Side-chain swaps in a minibinder against a MarR family regulator

The target is a MarR family winged helix-turn-helix transcriptional regulator from Dermacoccus nishinomiyaensis. Its site takes in a helix end, the loop that follows, and a pair of strands with their connecting loop. All structures and outcomes here are computed, and none has been tested by experiment.

Target sequence: MFVSIRPLRFTVLALQRQAARELAAAFSGIGLTPSQAEVITVVGTYGPLSVREVGEYLVCESGSPSRLVQTLVDRGLLARAVSSHDRRASFLTLTKDGRDTLAAVAKAEERYESTLAARLGGVDIGGLSETLRAAITDEQLAEALNRRFPAQSTI

Starting binder, 69 residues: EPFFFYDYLQNNGGDAMMRRFMARGGYSENDFYYFLYLFPRENDVRAMSPEEAKRRFRDFLREQVRKDR

The two are predicted to dock like this:
């Protein structure tokens, strides 16, 4: 029992640390941190969203993303807006520059993910992912994964 | 899937005509994005095809303009 699970625990840690380094390097070439890239991806995919709703999608960052969002607004990648029809609703969209940046983020992620898939060979990726997700009981992380990658329906 | 409509609309050039329609009605760009924010929260977009969602969103916008007139 302890022998089989301990190597898995450290393998997951090592894989996460390698992925974080490789993606941070790729996003640095675009001028982004991984957390900034995640916010841009979330707003561009699931937007328009309030700041609170953005936080519900994030895996890389816990808690309120207010400062992270404000940094991206200040850089002209996000727009914060209030409607004359509901002045209490504040929400985020991508600017044109934000949408161009999302395209660059997506290419960087696609390149990394293709490399990772090749390293894993003929592994059942869906089955592996499903198994690992079953071990996640942290409510915020589990809900973020469900929002972004809904479980496939069993037919 | 429940949020694919925003991405679909942006990637398929589908919002430009709707934005122009809203602008002619006196609505700001922020108002347009507010209705895009509101629409999937008031309608089950997940149960629609992308084209059905687009048609329903256009009808939703027309109704907002009609109510204000």
């Amino acid at each position: 029992m302890f022998v089989s699970i301990r190597p898995l625990r450290f393998t997951v840690l090592a894989l996460q640390r390698q992925a974080a380094r490789e993606l941070a390097a790729a996003f640095s070439g675009i001028g982004l941190t991984p957390s900034q890239a995640e916010v841009i991806t979330v707003v561009g995919t699931y937007g328009p969203l309030s700041v609170r709703e953005v936080g519900e999608y994030l895996v890389c960052e816990s808690g309120s993303p207010s400062r992270l969002v404000q940094t991206l607004v200040d850089r002209g990648l996000l727009a914060r807006a209030v409607s004359s029809h509901d002045r209490r609703a504040s929400f985020l969209t991508l600017t044109k520059d934000g949408r161009d940046t999302l395209a660059a983020v997506a290419k960087a992620e696609e390149r990394y993910e293709s490399t990772l898939a090749a390293r894993l060979g003929g592994v059942d990726i869906g089955g592996l992912s499903e198994t690992l997700r079953a071990a996640i009981t942290d409510e915020q992380l589990a809900e973020a994964l469900n929002r972004r990658f809904p479980a496939q329906s069993t037919i | 899937e429940p949020f694919f409509f925003y991405d679909y609309l942006q990637n398929n050039g589908g919002d430009a005509m709707m934005r122009r329609f809203m602008a002619r009605g006196g609505y700001s760009e922020n108002d347009f994005y507010y209705f895009l924010y509101l629409f999937p929260r008031e309608n089950d977009v997940r149960a629609m095809s992308p084209e059905e969602a687009k048609r329903r969103f256009r009808d939703f916008l027309r109704e907002q303009v009609r109510k204000d007139r």

Swaps always name binder residues. Each step is compared with the reference, the best design so far.

The first step is Pro40Leu, in the binder's third helix, where the proline makes no lasting target contact. The complex is predicted to be more stable, and Leu40 joins the reference. The leucine only grazes target Gly47 and Pro48, while binder Tyr6 and Gln10 gain hydrogen bonds to the target's Leu94 backbone and Arg99. Removing a proline may make the helix more regular.

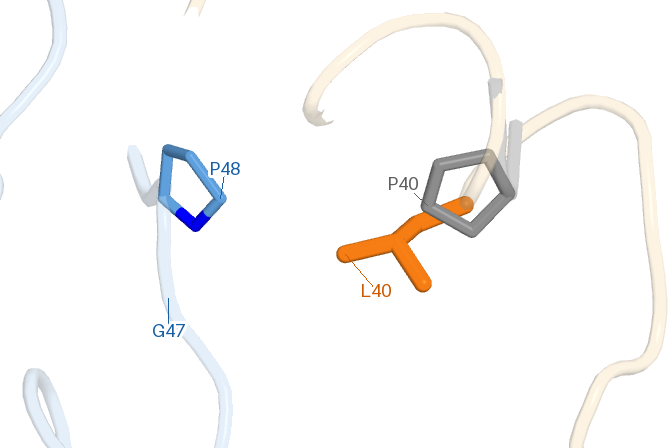
Pro40Leu beside target Gly47 and Pro48, with the old side chain gray, the new one orange and target residues blue. These views use one predicted model apiece and draw its polar contacts as dashes; some don't hold up in repeat predictions, and the text doesn't count them.

Tyr37Glu replaces a ring on the same helix that rests on target Pro48 and Leu49. Predicted binding strength is far lower than for the reference. No reliable pose emerges, perhaps because nonpolar packing gives way to a negative charge near target Glu53.

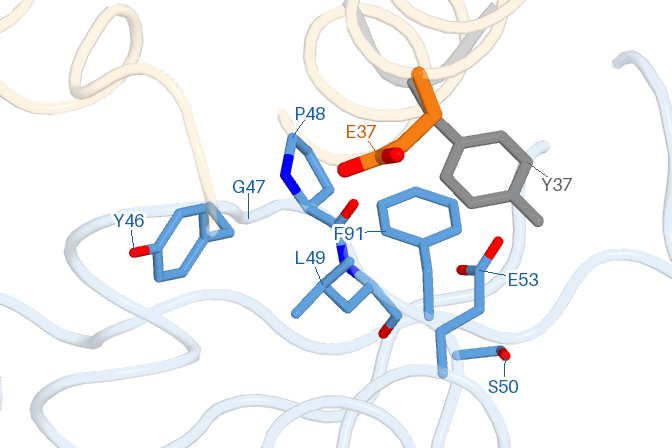
Tyr37Glu, laid onto the reference pose, near target Pro48, Leu49 and Glu53.

Consider Tyr37Asn, which puts a small neutral amide in place of that ring. It is predicted to worsen binding. Asn37 hydrogen-bonds to the target's Pro48 backbone and Glu53 and touches Phe91, and binder Arg46 gains contacts, but binder Tyr6 and Arg41 lose their bonds to target backbone. Polar contacts apparently cannot repay the lost ring.

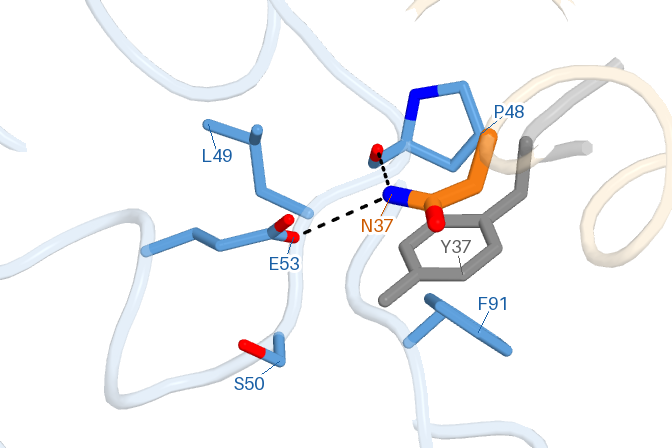
Tyr37Asn among target Pro48, Glu53 and Phe91.

The next step combines Tyr27His, Asp31Gln, Phe35Met and Arg46Glu. The two original rings lie against target His85, Asp31 hydrogen-bonds to target Ser83, Ser84 and His85, and Arg46 brushes target Tyr46, Arg147 and Pro150. The modelled complex is much less stable, with no trustworthy pose. Disturbing several partners of His85 is a plausible cause, though no swap is isolated.

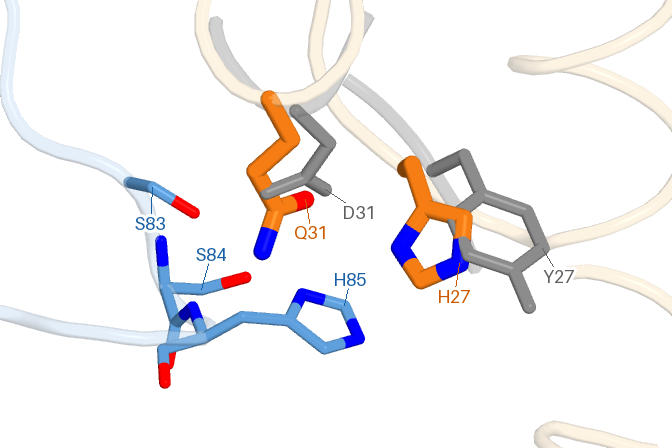
Asp31Gln and Tyr27His, laid onto the reference pose, beside target Ser83, Ser84 and His85.

Gln10Asn, Leu36Phe, Arg41Glu and Asp68Asn come together. Gln10 bonds to target Arg99, Leu36 sits on target Pro48, Arg41 engages the target's Pro48 backbone and Glu53, and Asp68 bonds to target His85. Computed binding falls far below the reference, and placement is uncertain. Turning the salt bridge with Glu53 into a pair of like charges is one suspect.

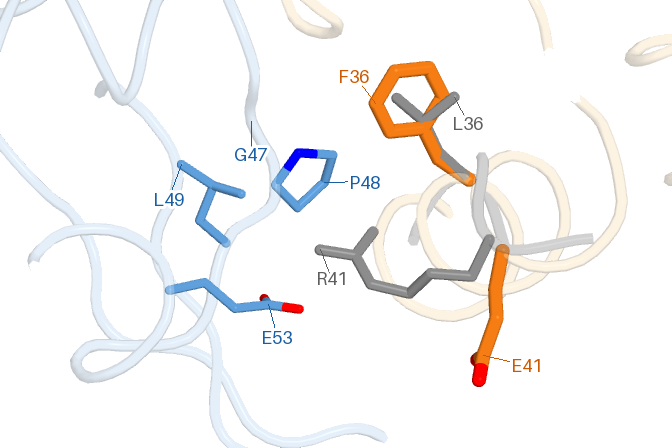
Arg41Glu and Leu36Phe, laid onto the reference pose, near target Pro48 and Glu53.

Take Asp7Ala, Leu36Tyr, Tyr37Met and Asp68Lys. Asp7, in the first helix, skims target Gly44 and Thr45, Leu36 and Tyr37 cover target Pro48, and Asp68 pairs with target His85. The set is predicted to worsen binding greatly and yields no dependable pose. Reshaping the cover over Pro48 may contribute.

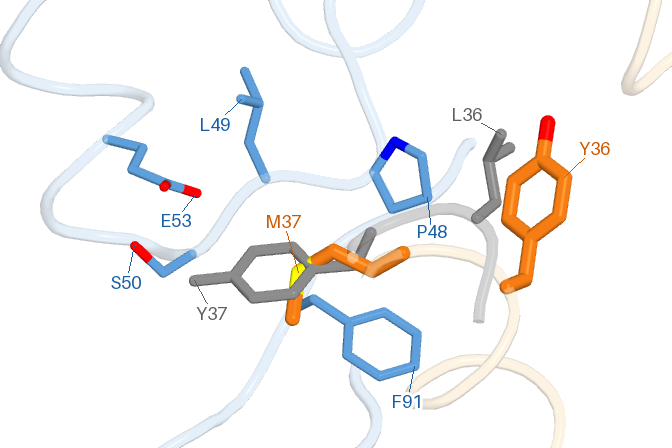
Tyr37Met and Leu36Tyr around target Pro48 and Leu49.

Another step joins Asp7Ser, Asp31Tyr, Tyr33Val and Tyr37Ile. Besides the contacts of Asp7, Asp31 and Tyr37, it alters the packing of Tyr33 against target Pro48, Phe91 and Thr93. The complex is predicted to be far less stable, with no settled pose. Valine and isoleucine have less reach than tyrosine and suit helices poorly, but blame cannot be divided.

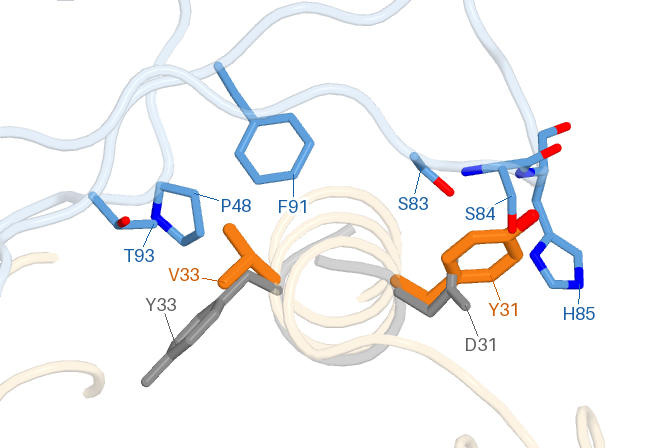
Asp31Tyr and Tyr33Val, laid onto the reference pose, near target Ser83, His85 and Phe91.

Tyr6Leu changes a first-helix residue that lies across target Val43, Gly44, Gly47 and Pro48 and bonds to the target's Leu94 backbone. Expected binding strength is far lower, and the binder cannot be placed reliably. Leucine offers neither a flat face for the glycines nor a hydroxyl for the backbone, which probably explains the loss.

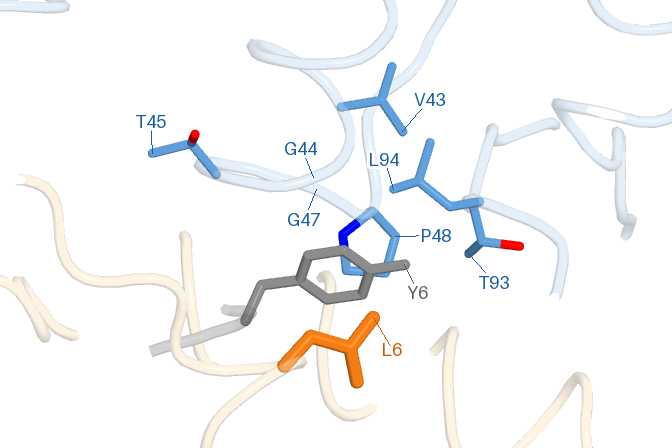
Tyr6Leu near target Gly44, Gly47, Pro48 and Leu94.

Consider Phe4Pro, Asp7Tyr, Tyr33Leu and Phe35Tyr. Phe4, in the N-terminal loop, rests on target Thr45 and Tyr46, with Asp7 lightly touching nearby, while Tyr33 and Phe35 meet target Phe91 and His85 respectively. Predicted binding worsens sharply, leaving no credible pose. Losing the ring at 33 could be responsible, although the swaps are not separated.

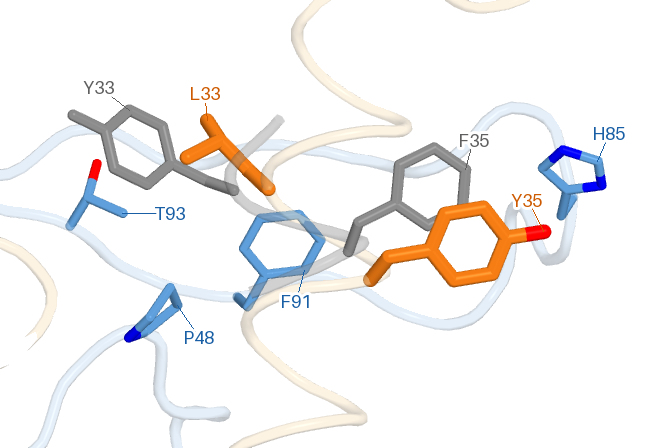
Tyr33Leu and Phe35Tyr near target Pro48, His85 and Phe91.

Tyr34Lys replaces a third-helix ring spread over target Ser83, His85, Asp86, Ala89 and Phe91. The modelled complex is less stable. Lysine keeps only Ser83 and Phe91, while binder Asn30 loses its bond to the target's Val82 backbone and binder Phe35 leaves His85. A thin, flexible chain seems a poor filler for this broad surface.

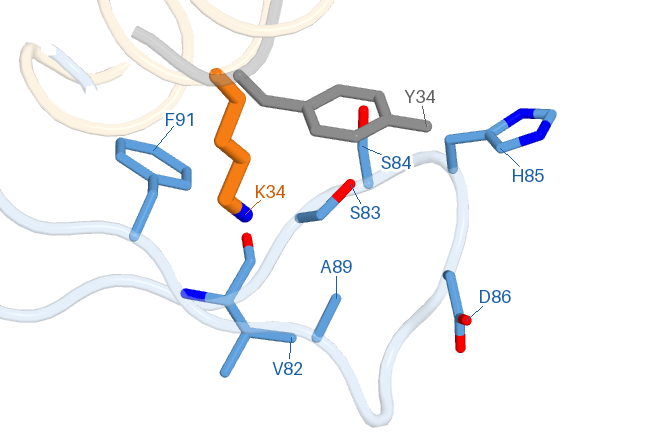
Tyr34Lys against target Ser83, His85, Asp86 and Phe91.

Phe4Tyr, Tyr37Trp, Leu40Met and Arg41Tyr all alter residues that touch the target between Thr45 and Glu53. Computed binding strength is far below the reference, without a convincing pose. Crowding by larger rings and loss of the Arg41 salt bridge are both possible reasons.

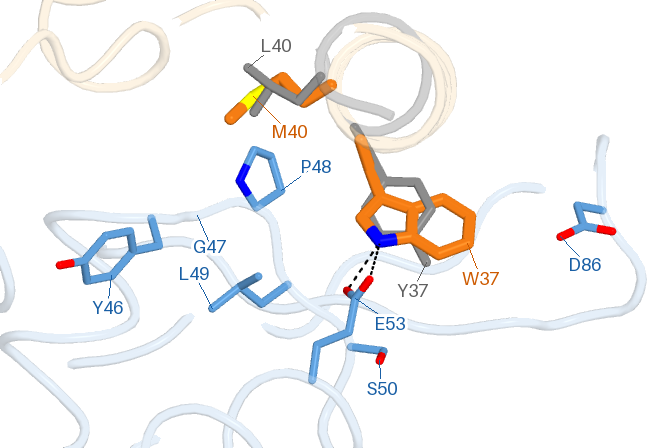
Tyr37Trp and Leu40Met near target Gly47, Pro48 and Leu49.

Take Phe4Leu alone, which trades the ring on target Thr45 and Tyr46 for a branched chain. It is predicted to worsen binding greatly. No clear pose results, and these few contacts do not explain so large an effect.

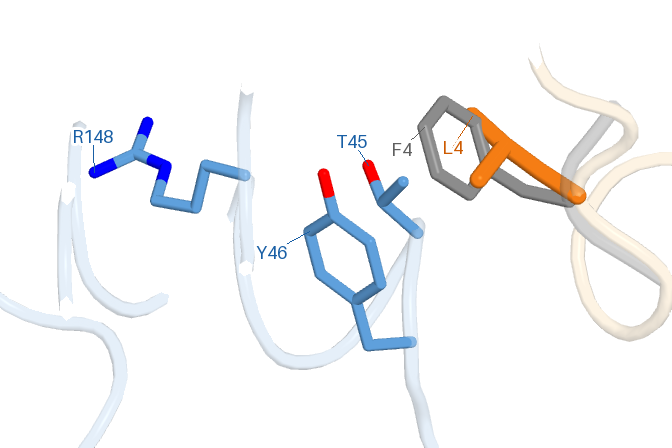
Phe4Leu beside target Thr45 and Tyr46.

Phe35Asn removes one of the rings against target His85. The complex is predicted to be about equally stable, and the reference stays. Asn35 makes no persistent target contact, and binder Asn30, Asp31 and Asp68 lose hydrogen bonds to target Val82, Ser83 and His85 respectively. The ring at 35 therefore looks dispensable.

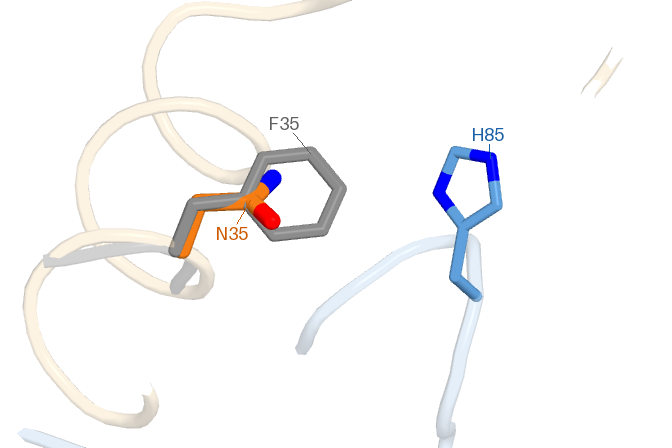
Phe35Asn beside target His85.

Asp7Ser, Asp31Glu, Leu36Tyr and Asp68Leu change the light touch on target Gly44 and Thr45, the bonds to the target's Ser83–His85 stretch and the packing on its Pro48. Predicted binding strength is far lower, and the pose is unresolved. Glutamate may be too long for the bonds Asp31 makes, or tyrosine too bulky at 36.

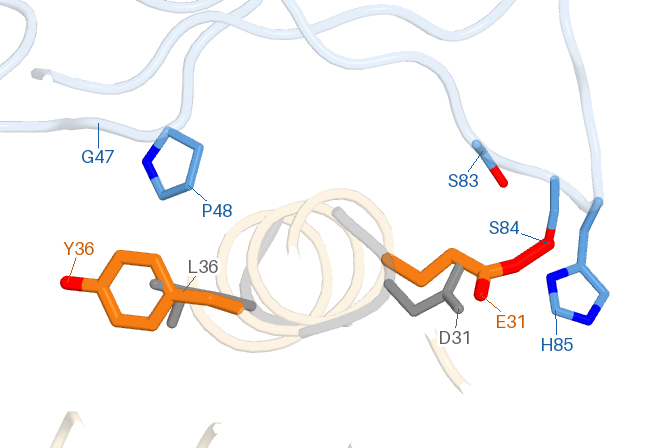
Asp31Glu and Leu36Tyr near target Pro48, Ser83, Ser84 and His85.

Consider Tyr33Glu, at the ring contacting target Pro48, Phe91 and Thr93. Modelled binding worsens severely, with no reliable placement. This largely nonpolar patch probably needs a broad side chain and offers a carboxylate little in exchange for its water.

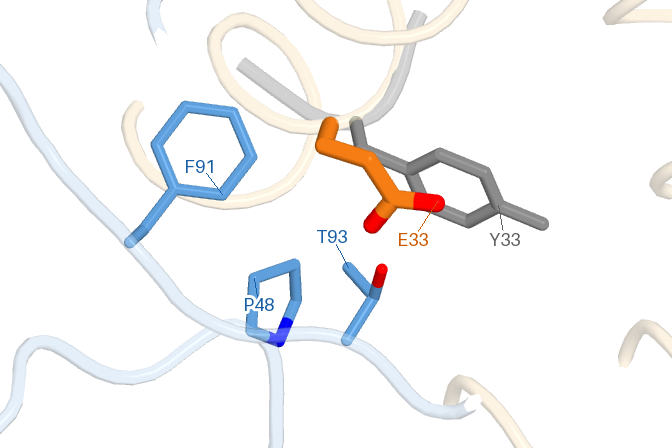
Tyr33Glu, laid onto the reference pose, near target Pro48, Phe91 and Thr93.

Glu1Gln, Phe4Pro, Asp7Tyr and Gly14Leu are made together. Glu1 and the second helix's Gly14 have no lasting target contacts, Phe4 rests on target Thr45 and Tyr46, and Asp7 skims target Gly44 and Thr45. The complex is predicted to be much more stable, and all four swaps join the reference.

Gln1 stays free, and Pro4 keeps the phenylalanine's partners. Tyr7 packs against target Leu102 and makes a backbone-to-backbone hydrogen bond with target Gly44, while Leu14 grazes target Arg99. Binder Gln10 moves its hydrogen bond from Arg99 to the Gly44 backbone, and binder Asp15 forms a salt bridge with Arg99. Binder Arg46 bonds to the target's Arg147 backbone, and binder Tyr6 leaves Pro48.

Added nonpolar contact and a steadier second helix may both help, but no swap can be credited alone. Pro4 and Tyr7 fared badly earlier alongside Tyr33Leu and Phe35Tyr, so their context evidently matters.

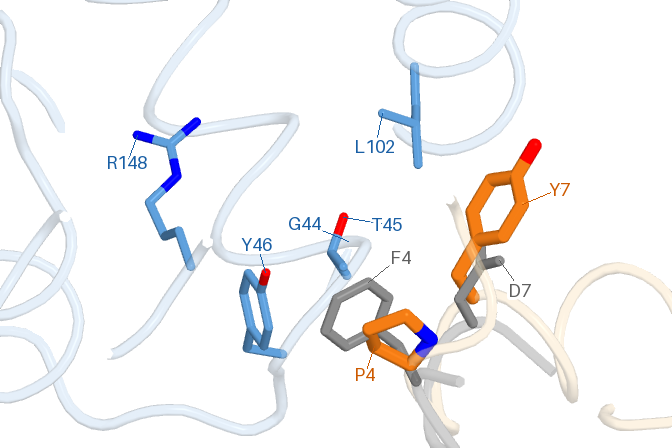
Phe4Pro and Asp7Tyr near target Gly44, Thr45, Tyr46 and Leu102.

The best design thus carries Glu1Gln, Phe4Pro, Asp7Tyr, Gly14Leu and Pro40Leu. It is predicted to bind far better than the start, with a confidently modelled interface.

Its sequence is: QPFPFYYYLQNNGLDAMMRRFMARGGYSENDFYYFLYLFLRENDVRAMSPEEAKRRFRDFLREQVRKDR

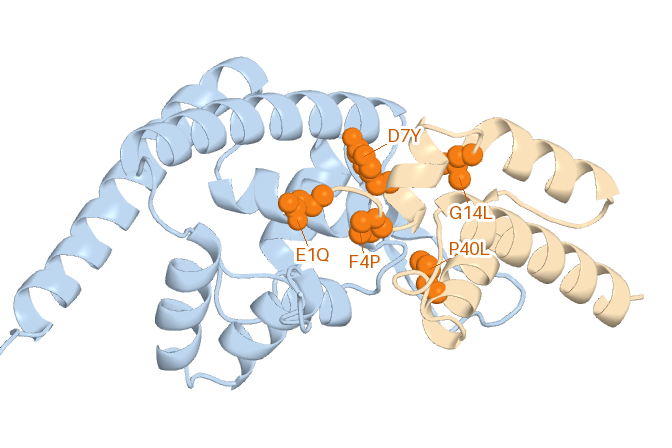
The final complex, with the target pale blue, the binder pale orange and side chains that differ from the start as orange spheres.

The predictions favor a binder that lays tyrosines across this target: Tyr6 over the target's Gly44 and Gly47, Tyr33 and Tyr37 around its Pro48 and Phe91, and Tyr34 against its Ser83–Asp86 stretch. Every single swap at these binder positions weakens predicted binding, so smaller or charged replacements are best avoided. Leucine is favored over proline at 40, the ring at 35 appears optional, and position 4 accepts proline in the final context, although leucine alone fares badly.

With less certainty, since they change only in groups, the predictions favor Tyr7 and Leu14 toward target Leu102 and Arg99, Leu36 on target Pro48, short acidic Asp31 and Asp68 by target His85, and positive Arg41 opposite target Glu53, where a negative charge looks unwelcome.